Mutating a minibinder against aldoketomutase

Target, aldoketomutase from Enterobacterales: MRLLHTMLRVGDLQRSIDFYTKVLGMKLLRTSENPEYKYSLAFVGYGPETEEAVIELTYNWGRG

Starting binder: LSEEQERALAEFARRYGGSPREVRRLVRAVMRLFRRLTRVTSYSEAIRISTEMVEALAYLLGEIRTYELVFEDGGREVVMPFKVDPRRFRRQ

Predicted complex (target, then binder):
Amino acid sequence: MRLLHTMLRVGDLQRSIDFYTKVLGMKLLRTSENPEYKYSLAFVGYGPETEEAVIELTYNWGRG
Amino acid sequence: LSEEQERALAEFARRYGGSPREVRRLVRAVMRLFRRLTRVTSYSEAIRISTEMVEALAYLLGEIRTYELVFEDGGREVVMPFKVDPRRFRRQ
Repeated sequence: MRLLHTMLRVGDLQRSIDFYTKVLGMKLLRTSENPEYKYSLAFVGYGPETEEAVIELTYNWGRG
Repeated sequence: LSEEQERALAEFARRYGGSPREVRRLVRAVMRLFRRLTRVTSYSEAIRISTEMVEALAYLLGEIRTYELVFEDGGREVVMPFKVDPRRFRRQ
């Protein structure tokens, strides 16, 4: 049994990325966007997703 | 914590009105709990550790209503932080 990620919904994606990377010292692992469903994702963590649990930050466009 | 983290922590504390010492304590707790999540051996352990981590994050960042845990086997848990954190209210 392996936890892949903890998903958190955020109101400001870049501000959240800055908190996790600058204050918690994580790395920004990858980002993606889904224009069809209008959301953006950012994955942050201390190591590779293939080996360690990470944080998935989800921003729904327009919700702020 | 690195020197860069300490600077960012101090700026964060000023913005949210908290002491750098208190923010540092919570940040260290989050880091420790987060690293344990890679090594959980049961769904209940994952929920318990993630709940504690997310409660600390909610204290630092504001309200987090629900979050989700996604597992390699395809399992997904939607979790509500279960109750008001006594630390949040006793400090205020």

All structures and binding outcomes here are computed predictions, not measurements.

1. Does the F12A, Y43I variant gain or lose affinity relative to the starting binder, the first baseline?
Result: It loses much predicted affinity and is dropped. Binder F12 rests against target F19, and binder Y43 against target M1. Alanine keeps no stable contact and isoleucine only grazes M1. Both rings may supply useful packing, but their effects cannot be separated here.

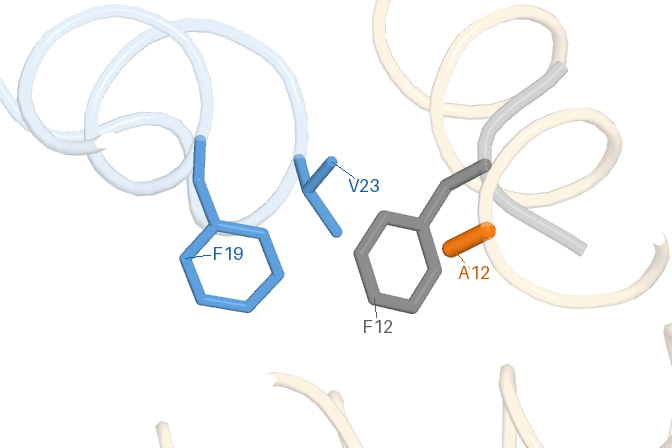
F12A with target F19 and V23, showing the old side chain in gray, the new one in orange and target residues in blue. In every panel, a dashed line is a polar contact in that particular model; some don't hold up in repeat predictions, and the text doesn't count them.

2. Should the V27S, L61I variant bind better or worse than the baseline?
Result: It is predicted to bind worse, so the baseline stays. Binder V27 packs against target L24, which serine only brushes. Binder I61 still meets target F19 and Y20 and adds a backbone hydrogen bond to target R15. Placing a small polar residue beside a hydrophobic patch is a plausible cost.

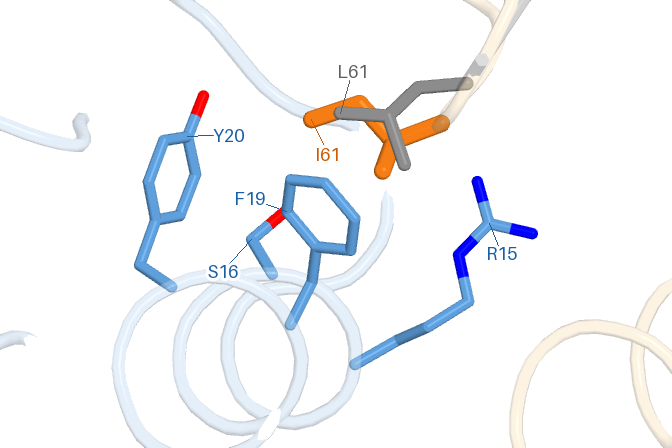
L61I with target R15, S16, F19 and Y20.

3. If only improved binding counts, does E63D with E72D qualify?
Result: It qualifies; predicted binding rises, and this becomes the baseline. Binder E63 has no lasting contact, whereas the shorter D63 meets target V10, forms a salt bridge with target R15 and makes hydrogen bonds involving backbone atoms with target G11 and R63. Binder D72 keeps its backbone pairing with target R2 but loses that salt bridge. The new loop contacts may outweigh this loss, though neither mutation is tested alone.

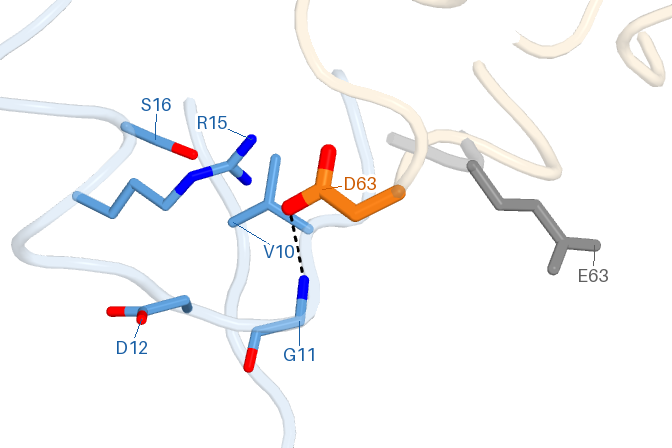
E63D, with the old binder laid onto the new pose, beside target V10, G11, D12 and R15.

4. With M53S as the only difference from the baseline, does binding remain the same?
Result: No, it is predicted to decrease, and methionine stays. In this baseline, M53 on the binder's third helix reaches target T6. Serine makes no persistent contact, probably because it is too short.

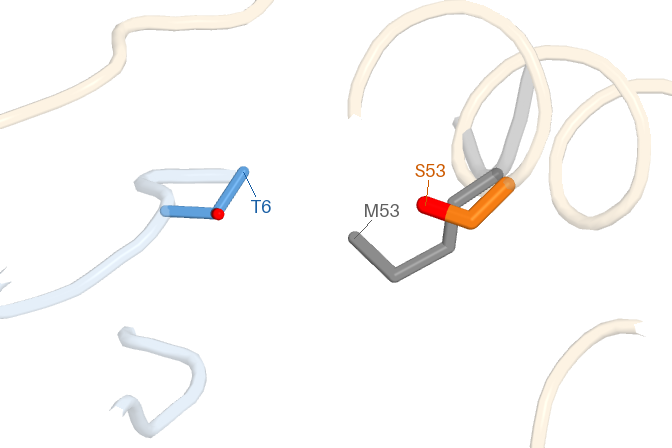
M53S with target T6.

5. Is the M53L, E68M variant worth pursuing for binding?
Result: No, modelled binding is far worse. Binder L53 also loses target T6, suggesting that hydrophobicity cannot replace methionine's reach. Binder M68 retains backbone pairing and packing with target M7 but, being uncharged, gives up the salt bridge to target R9.

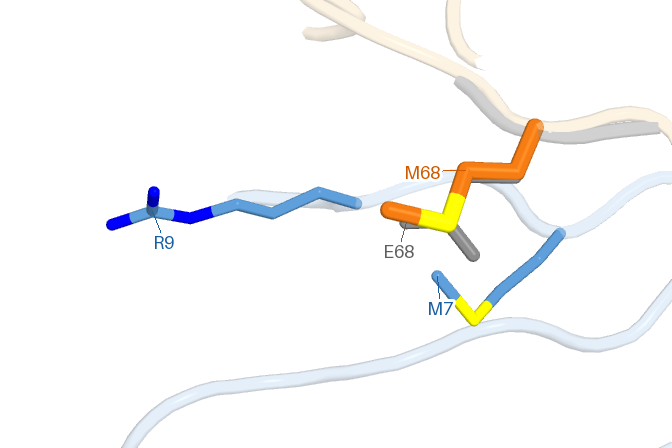
E68M with target M7 and R9.

6. Is binding increased, decreased or unchanged by A8T with Y67V?
Result: Greatly decreased in the prediction, so neither is kept. Binder A8 lies against target K22 and V23, while the branched threonine keeps only V23, and nearby binder Q5 loses contact with target L24 and G25. Binder V67 meets target L8 as the tyrosine does. The first helix may sit less well, although removing the ring could also matter.

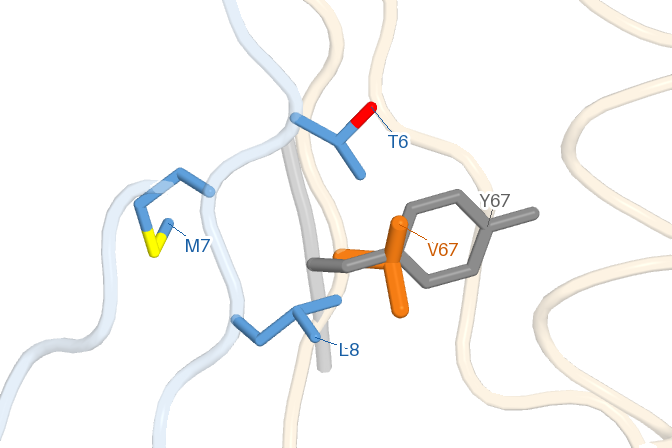
Y67V with target T6, M7 and L8.

7. Does the V27A, L69P variant gain or lose affinity?
Result: Its computed affinity falls sharply, and the baseline stands. Binder position 27 trades target V23 and L24 for F19. Binder L69 packs against target L3 and T6, which proline only skims. Proline also lacks a backbone NH and may distort the binder strand that pairs with the target.

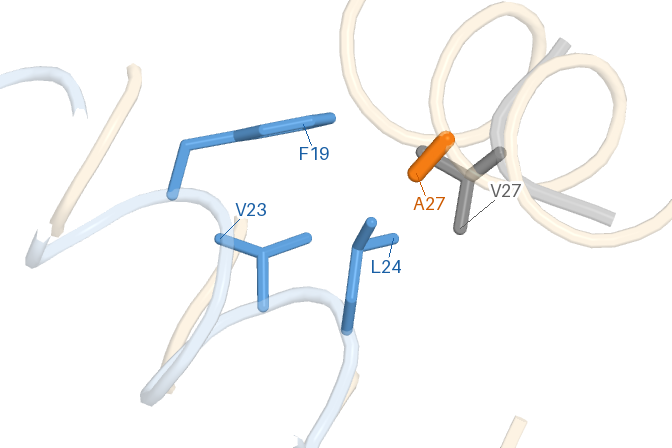
V27A with target F19, V23 and L24.

8. Should the A8E, F71Y variant bind better or worse than the baseline?
Result: It is expected to bind far worse and is discarded. Binder E8 still touches target K22 and V23, while binder Y71 keeps target M1 and L3 but loses R2. Packing elsewhere on target L8, V23 and L24 also thins. The modest changes at the mutated sites do not readily explain so large a drop.

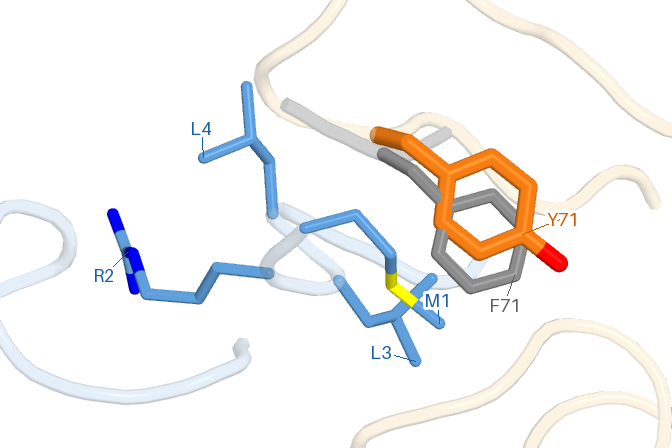
F71Y with target M1, R2, L3 and L4.

9. Does Y43L with L69A qualify as an improvement?
Result: It does not; predicted binding goes down steeply. Binder L43 scarcely reaches target M1, and binder A69 retains only faint contact with target L3 and T6. The salt bridge from binder D63 to target R15 also disappears. The smaller side chains probably leave the start of the target chain poorly covered.

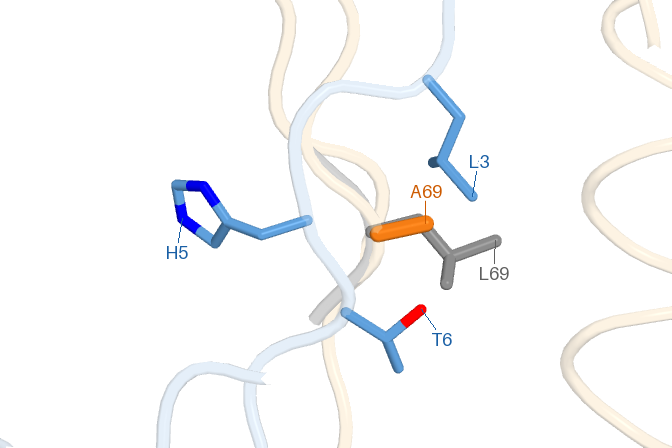
L69A with target L3, H5 and T6.

10. If F34Q and T38N are the only differences from the baseline, does binding stay the same?
Result: No, it is predicted to increase, and both join the baseline. On the binder's second helix, Q34 keeps the phenylalanine's contacts with target M26, Y46 and I55, loses V54 and adds a hydrogen bond to the backbone of target A53. Binder N38, like threonine, meets target E52 and bonds to the same A53 backbone. Amides may suit this site by combining packing with hydrogen bonding, but the credit belongs to the pair.

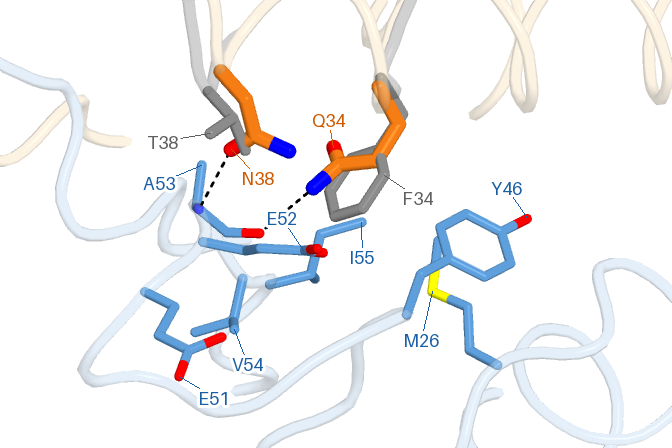
F34Q and T38N with target M26, Y46, E52, A53, V54 and I55.

11. Is the Y16E variant worth pursuing?
Result: Yes, it is predicted to bind better and becomes the baseline. Y16, on the binder's first helix, leans against target R15, whereas glutamate forms a salt bridge with it. Charge pairing is the likely benefit, with binder E16 and D63 now sharing this arginine.

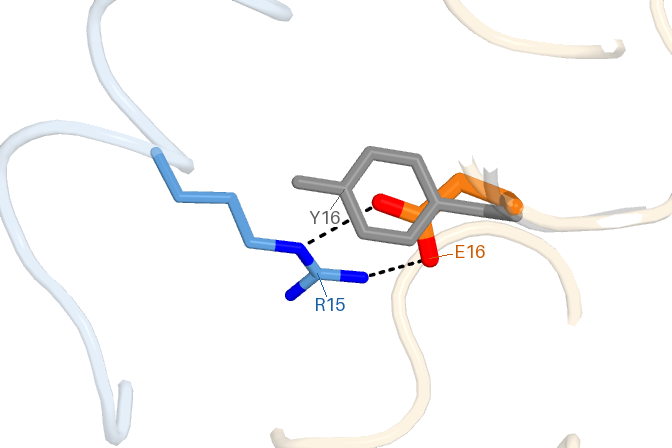
Y16E with target R15.

12. Does F12S with T66D leave binding increased, decreased or unchanged?
Result: Strongly decreased, as modelled, so both are dropped. Binder D66 keeps its backbone pairing with target R9 and gains a salt bridge to it. However, binder S12 hardly reaches target F19, and binder L9 and V27 lose target V23. The lost hydrophobic packing may outweigh any gain from the charge pair.

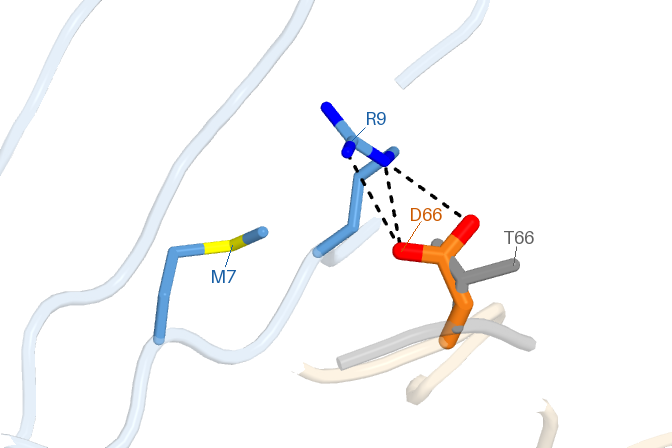
T66D with target M7 and R9.

13. Does the Y43R variant gain or lose affinity compared with the baseline?
Result: It loses predicted affinity, and tyrosine stays. Binder R43 makes only glancing contact with target M1, as isoleucine and leucine do, and the salt bridge from binder E68 to target R9 is lost. This single mutation suggests that the methionine is better served by a broad aromatic face.

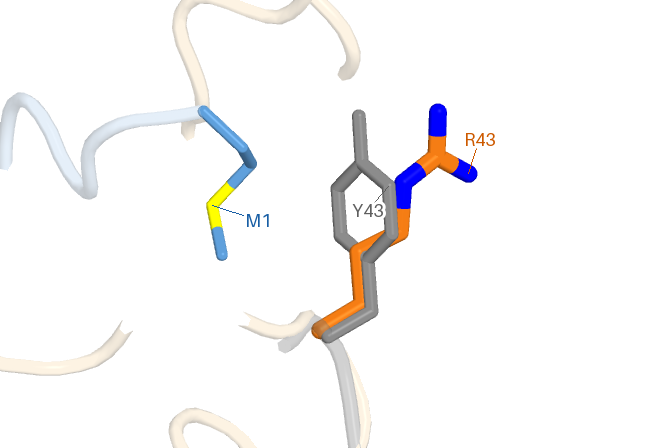
Y43R with target M1.

14. Should the Q5Y, L57Y variant bind better or worse than the baseline?
Result: Worse, by prediction, so it is set aside. Binder Y5 loses the glutamine's hydrogen bonds to the backbone of target V23 and L24. Binder Y57 keeps target Y20 and adds F19, L24 and I55, yet this wider contact apparently does not compensate, and the bulk may carry its own cost.

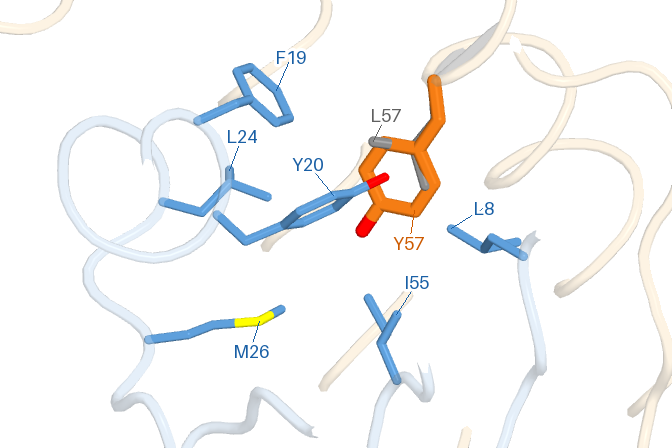
L57Y with target F19, Y20, L24 and I55.

15. With room only for variants that improve binding, does L37W with E68F qualify?
Result: It does not; computed binding is far weaker. Binder W37 extends beyond target L3 to T6, A53, V54 and I55, while binder Q34 loses target I55. Binder F68 keeps its pairing with target M7 but forfeits the salt bridge to target R9. Crowding, the missing charge or both could be responsible.

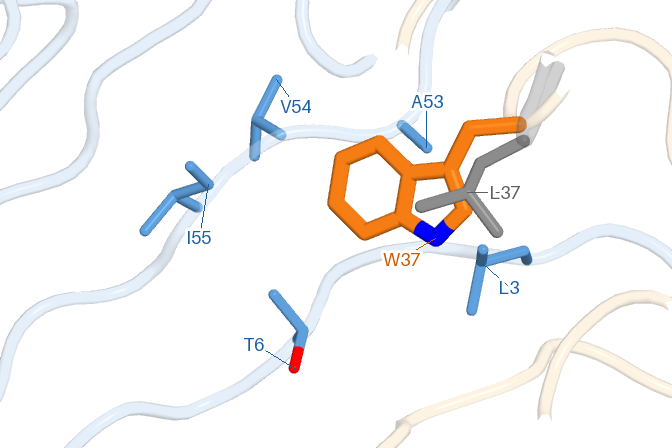
L37W with target L3, T6, A53, V54 and I55.

16. With only Q5M and F71A changed, does binding match the baseline?
Result: No, it is predicted to fall a long way, and neither is kept. Binder M5 touches target L24 and G25 but cannot replace the glutamine's hydrogen bonds. Binder A71 keeps target L3 while losing M1 and R2. Either loss could contribute.

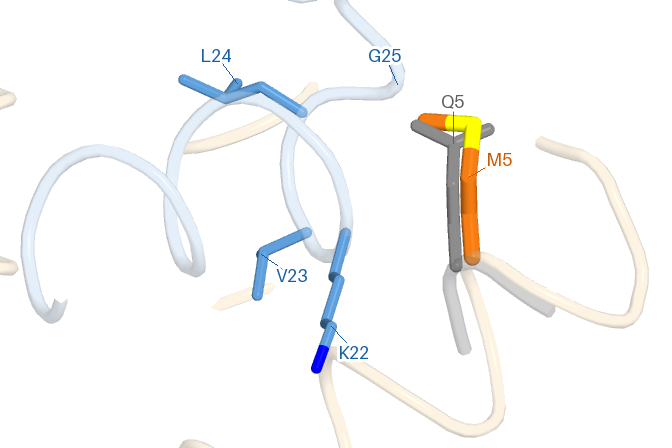
Q5M with target K22, V23, L24 and G25.

The best design is variant 11, carrying Y16E, F34Q, T38N, E63D and E72D. It is predicted to bind far better than the starting binder, and its interface is modelled with confidence.

Final sequence: LSEEQERALAEFARREGGSPREVRRLVRAVMRLQRRLNRVTSYSEAIRISTEMVEALAYLLGDIRTYELVFDDGGREVVMPFKVDPRRFRRQ

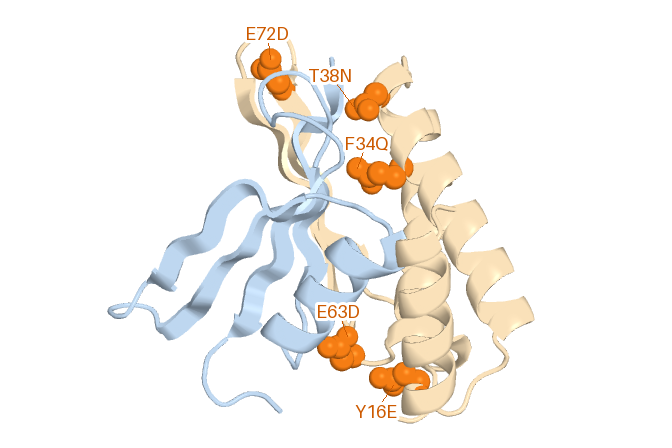
The whole final complex, with the target in pale blue, the binder in pale orange and side chains that differ from the start as orange spheres.

What does this target want from a binder? The predictions favor a strand, binder positions 66 to 72, that pairs with the backbone of target R2 to R9. Along it, they favor large hydrophobic residues at binder 69 and 71 against target L3, and glutamate at binder 68 facing target R9. For the target's F19, V23 and L24 patch, they favor binder F12 and V27 for packing, a small A8 and a hydrogen-bonding Q5. They also favor aspartate at binder 63 near target R15, and amides at binder 34 and 38 beside the target A53 backbone. All these side-chain preferences are inferred from paired mutations.

Single mutations give clearer support for an acid at binder 16 facing target R15, an aromatic ring at binder 43 against target M1, and methionine over serine at binder 53. The predictions disfavor variants that shrink the hydrophobic anchors, put proline in the strand or remove the charge at binder 68. Variants with large rings at binder 37 or 57 also fare worse, even though those rings touch more of the target.